The target is an HTH arsR-type domain-containing protein from Archaeoglobales.

Target sequence: MIICRKYFMEILLLLDESPMSFNELARVLKAYPDTLTRRLKEMKNAGLITDSRREGKLRYELTEKGRKAAKLVKDLRRILDELNEVIQE

Starting binder: SLALMKEKIGMLARIKSLVDQLTYVLENGDSPAAGRAFLRLTAQLKGELKEIQASKVNDPQTRKVRGLLAQLVDTLEKEIAKFRGMDDDQ

Here is the predicted structure of the unmutated complex.
């Protein structure tokens, strides 16, 4: 499952906030370049992200499919947090 | 009754264990084994959903857990449907 691969969920959540370059993603994630490159290629091939050129800079951004995936990831995290809180009561 | 309280404690303990395991897999997984664990945990959570939905335990905490577990399973199934084919393209 690609959702369980390193950086996958984090890339979705970061790009949902704004487009980001490879170097920005690598810096925030403290990612090894080879792993990040492979993950971004996989996500692009899956139709979740696309290349965007703005003001001469290459950035990644979410596709519509990618935004829907990011929504599911956000919902998953919220529900898990709520379950942990309720069961502790 | 004592029997209903024991049923509640058992259900919530099993659900908490599965939720903790799923959280761990999502935060620390980086292998095909993590993907298999994700699918197994989803199936186990579906089983627990059926049990809590059939249970006569209906205190406020159990009602909240039942609702949240239904949302979790629905979300997990949407994730599986959306992402399963992506692993096969490698």

All structures and changes in binding described here are computer predictions, not laboratory measurements.

Relative to the starting binder, F83L probably binds the same. The phenylalanine, in the binder's third helix, lies against the target's I2, I3, F8 and A69, while the smaller leucine keeps only I3. The full aromatic ring seems dispensable, but the swap is not kept.

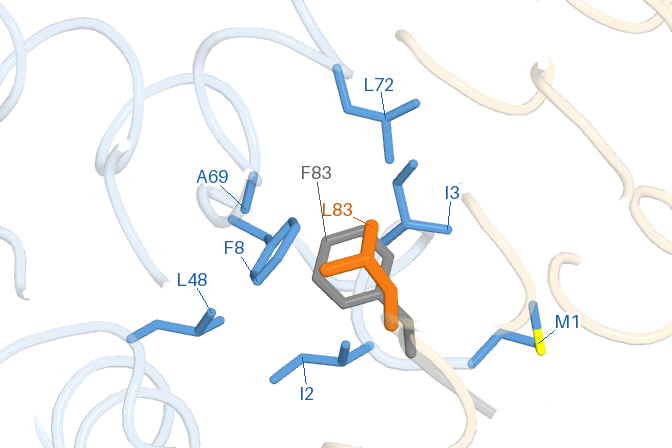
F83L near target I2, I3, F8 and A69, with the old side chain gray, the new one orange and target residues blue. Each close-up shows one of several predicted models, with close polar atoms joined by dashes; the text follows the consensus of the predictions, so the two can differ.

For this binder, V19I+N58D is predicted to be binding-neutral. In the first helix, isoleucine's extra carbon turns a glancing touch on target L80, L83 and N84 into proper packing, though to no evident benefit. Binder loop position 58 has no lasting contact with either side chain.

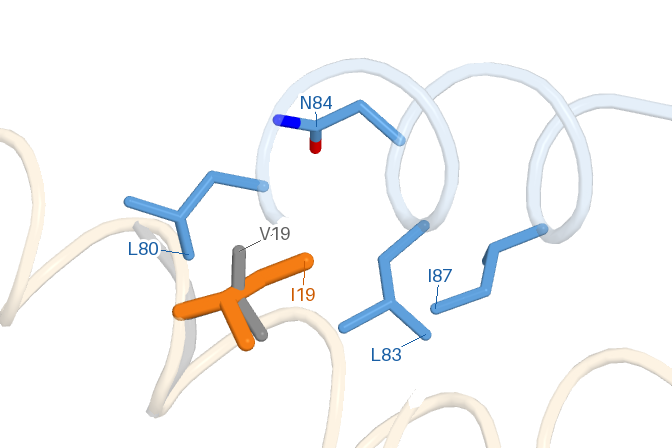
V19I beside target L80, L83, N84 and I87.

The computed verdict on L22F+F83K is reduced binding. Binder position 22, in the first helix, loses its faint touch on target L80. Lysine at 83 leaves the hydrophobic patch around target I2, I3 and F8 and rests on M1, and the binder's D30 loses a backbone hydrogen bond. A charge plausibly suits that patch poorly, but either swap could be responsible.

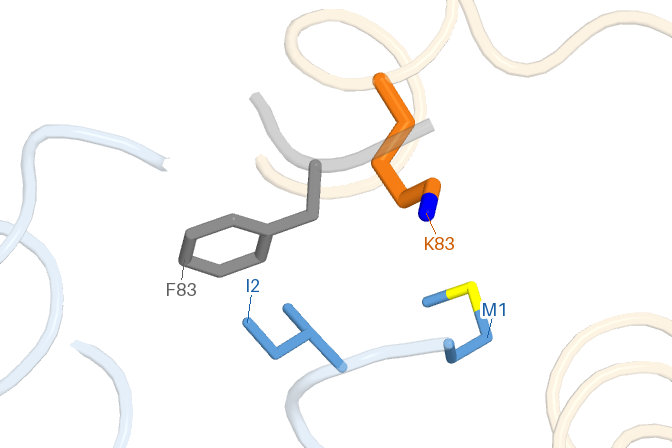
F83K near target M1 and I2, with the old binder laid onto the new pose.

Predicted binding with E79D+M86L holds. The third-helix glutamate packs against target I3 and L72 and hydrogen-bonds to the backbone of V73, whereas the shorter aspartate only grazes the area. In the following loop, leucine at 86 keeps target A46 and L48 but gives up I2 and K65. Together these losses appear tolerable.

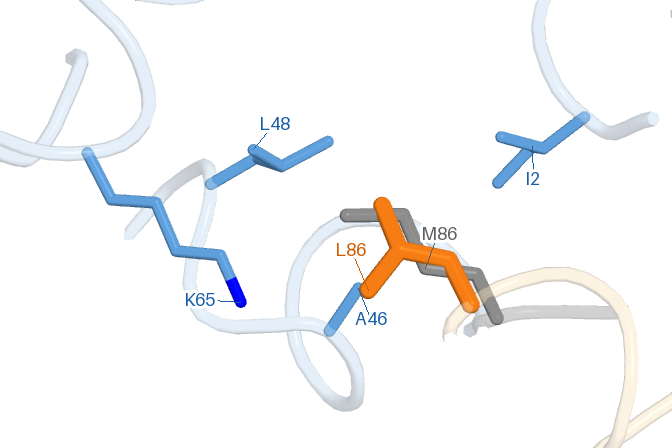
M86L among target I2, A46, L48 and K65.

Against the starting binder, still the best design so far, M86A probably binds the same. Alanine retains only target I2, while the binder's L26 picks up I3. Methionine's long reach is apparently not essential.

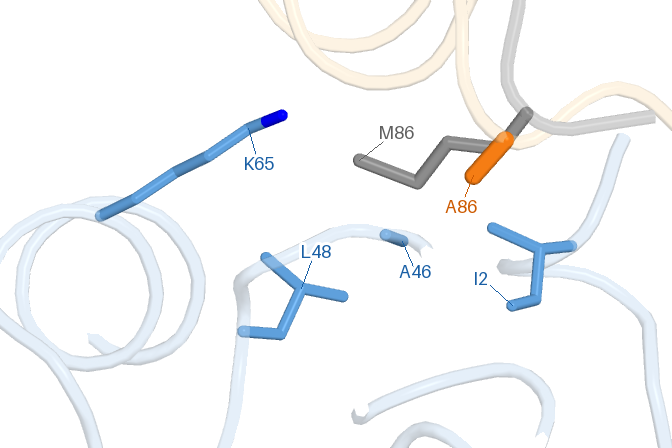
M86A with target I2, A46, L48 and K65.

V19S is also expected to be binding-neutral. Serine brushes target L80 and L83 much as valine does, and a salt bridge appears elsewhere, between binder K64 and target E89. Having accepted both a larger and a more polar side chain, position 19 looks permissive.

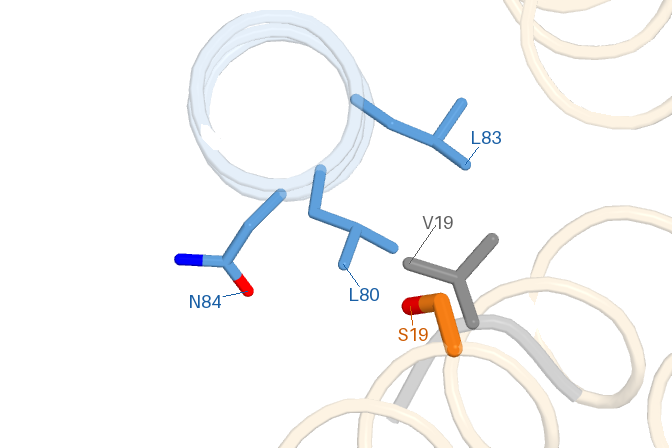
V19S beside target L80, L83 and N84.

The modelled verdict on G35A is unchanged binding. Glycine in the binder's second helix hardly reaches target M1 and C4. Alanine adds a methyl group that settles against M1, perhaps too small an addition to matter.

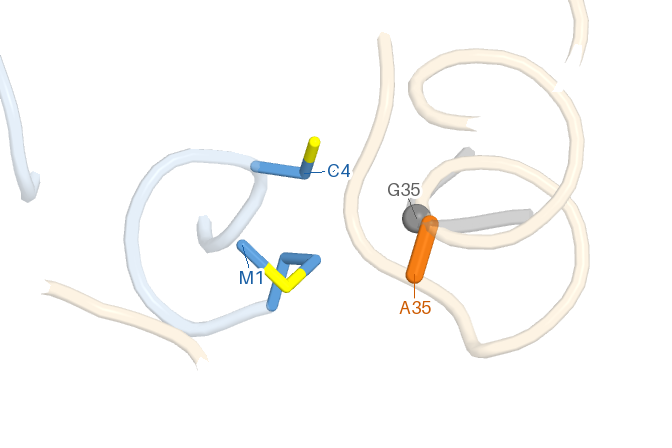
G35A near target M1 and C4.

Computed binding with E27D+Q61E holds. Aspartate at 27, in the first helix, makes a new salt bridge to target R77. At 61, in the third helix, glutamine's hydrogen bonds to the backbone of target V86, I87 and E89 vanish, which makes sense because a charged glutamate cannot donate them. Gain and loss may cancel, or both may be minor.

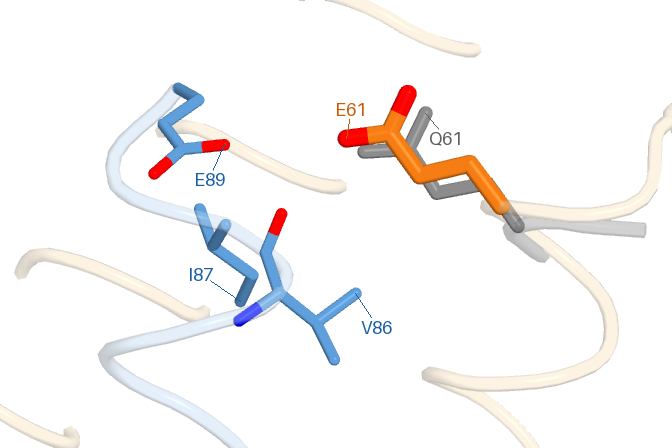
Q61E by target V86, I87 and E89.

Relative to the best design so far, R84G probably binds the same. This binder loop position only skims target M1 before and after, so the arginine seems to contribute little directly.

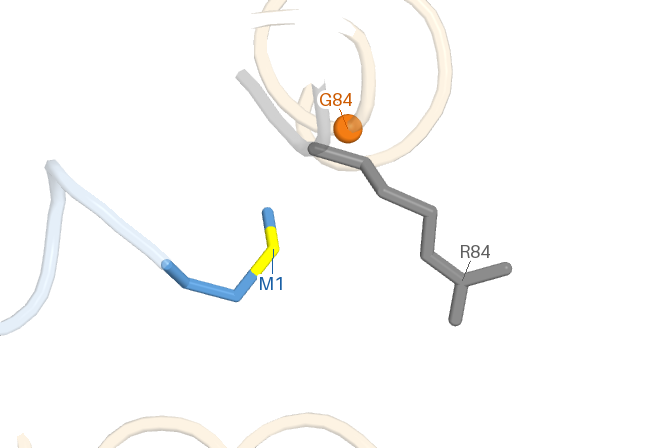
R84G next to target M1.

For this binder, F38Y+I80V is predicted to be binding-neutral. In the second helix, tyrosine extends the ring's packing from target C4 to M1 and I3 as well. Third-helix position 80 just grazes M1 either way. Again, broader contact brings no evident gain.

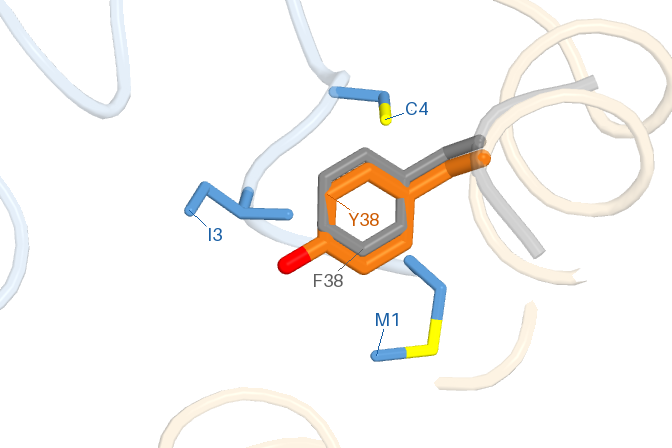
F38Y against target M1, I3 and C4.

The computed verdict on D30F+L68I is reduced binding. The aspartate, in the loop after the first helix, hydrogen-bonds to the backbone of target K6. Phenylalanine cannot do this, and lies against target F8 and L48 in a shifted pose. Isoleucine at third-helix position 68 keeps target E82 and L83 and adds V86, while the binder's F38, L72 and K78 each lose a contact. Losing a polar anchor could explain the decline, though this design cannot separate the swaps.

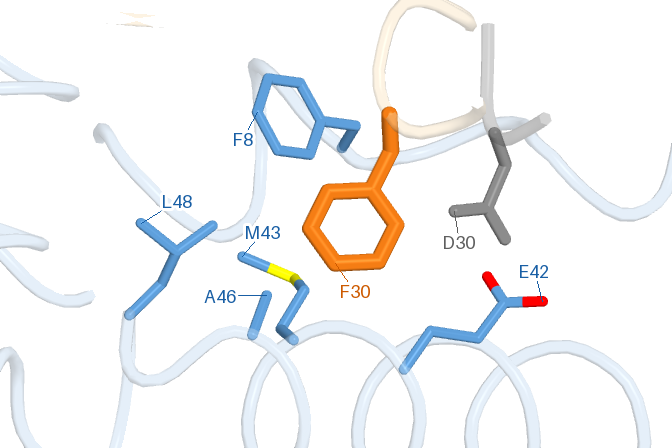
D30F near target F8, E42, M43, A46 and L48, with the old binder laid onto the new pose.

Predicted binding with E79A+F83L improves. Alanine gives up the glutamate's packing and hydrogen bond, and only brushes target M1, I3 and L72. Leucine at 83 now nestles among target I2, I3, F8 and L48, far more fully than with F83L alone, and binder T75 gains target L72. Removing a charge from these greasy surroundings may let the helix seat better, which would fit the lack of gain with the still-charged E79D. E79A is not tested alone, so the benefit may need both swaps. The pair is carried forward as the best design so far.

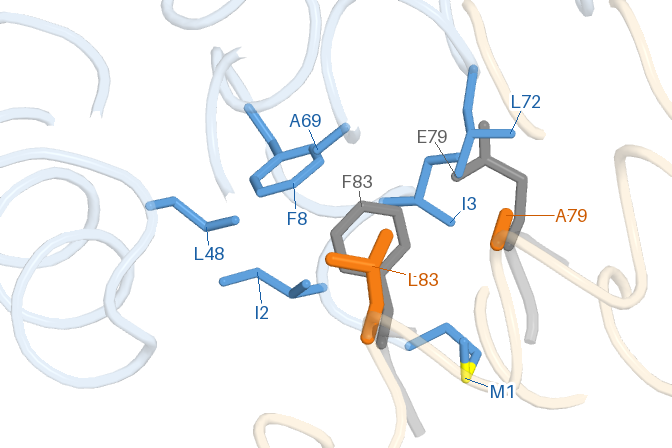
F83L and E79A among target I2, I3, F8, L48 and L72.

Relative to that design, I15L probably binds the same. Both first-helix side chains rest on target I87, and they are alike in size and hydrophobicity. Small gains and losses along the binder's third helix seem to even out.

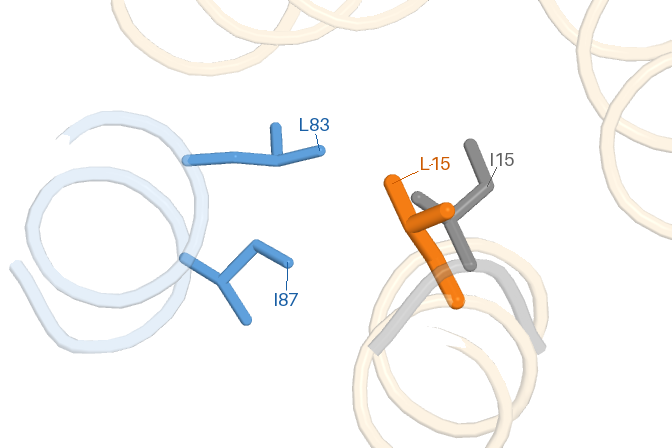
I15L near target L83 and I87.

K16V+T23E is expected to be binding-neutral. Valine at 16 keeps the packing on target I87 but loses lysine's hydrogen bond to N84. Further along the first helix, glutamate at 23 bonds to that same N84, so one polar partner may simply stand in for another.

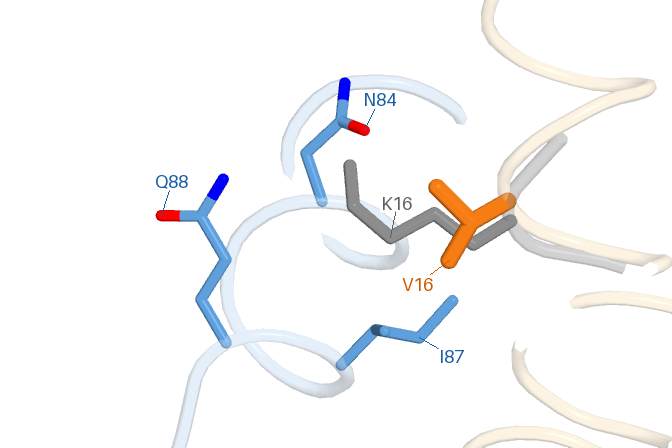
K16V beside target N84, I87 and Q88.

The modelled verdict on D30L is reduced binding. Leucine still touches target K6, but the hydrogen bond to its backbone and a salt bridge to target R39 are gone, and binder L39 loses target M1. This swap isolates position 30. Along with D30F, it suggests that this positively charged corner prefers an acid to a hydrophobic side chain.

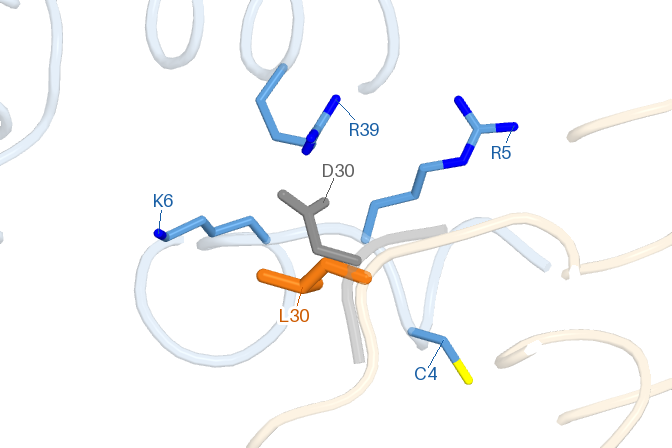
D30L near target C4, R5, K6 and R39.

Computed binding with K82M improves. The third-helix lysine lies against target A69 and L72, and methionine keeps both while adding K68. Methionine offers similar reach without the charge, so it likely suits the nonpolar surface and avoids repulsion from the target's nearby K65 and K68. The swap is carried forward.

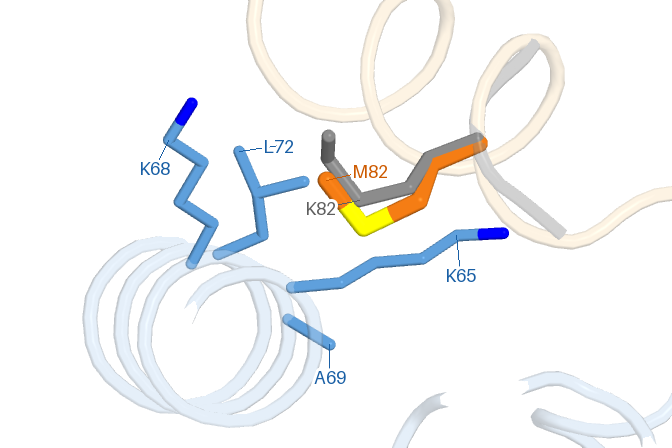
K82M among target K65, K68, A69 and L72.

The best design overall is E79A+K82M+F83L. It is predicted to bind far better than the starting binder, with a confidently modelled interface.

Final binder: SLALMKEKIGMLARIKSLVDQLTYVLENGDSPAAGRAFLRLTAQLKGELKEIQASKVNDPQTRKVRGLLAQLVDTLEKAIAMLRGMDDDQ

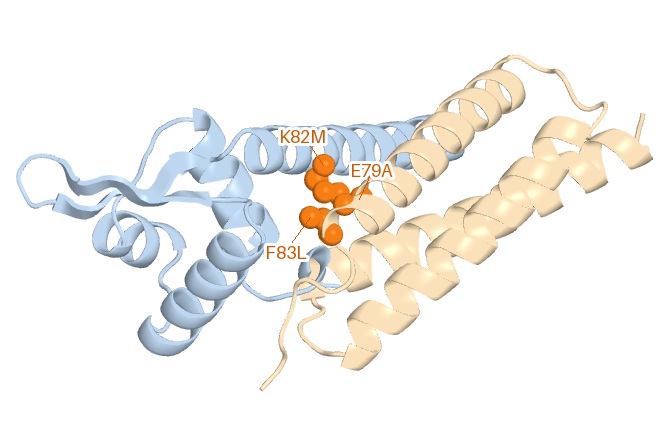
The final complex, with the target pale blue, the binder pale orange and side chains that differ from the start as orange spheres.

The predictions favor a binder whose third helix presents an uncharged face to the target's N-terminal residues and the surface around A69 and L72. That means a small alanine at binder position 79, a long nonpolar methionine at 82, and a hydrophobe at 83, here leucine, to fit target I2, I3, F8 and L48. They also favor aspartate at 30, where it meets target R5, R39 and the backbone of K6.

Binder L26, L68, L72, T75 and L76 supply much of the remaining packing, along the target's last helix, and F38 covers its N-terminus. These are mostly untested, so keeping their character is the cautious choice. Binder positions 15, 16, 19, 35, 84 and 86 tolerate the swaps tried, and extra contacts at 19, 35 and 38 bring no predicted gain. The changes to avoid are a hydrophobe at 30 and, less certainly, a charge at 83.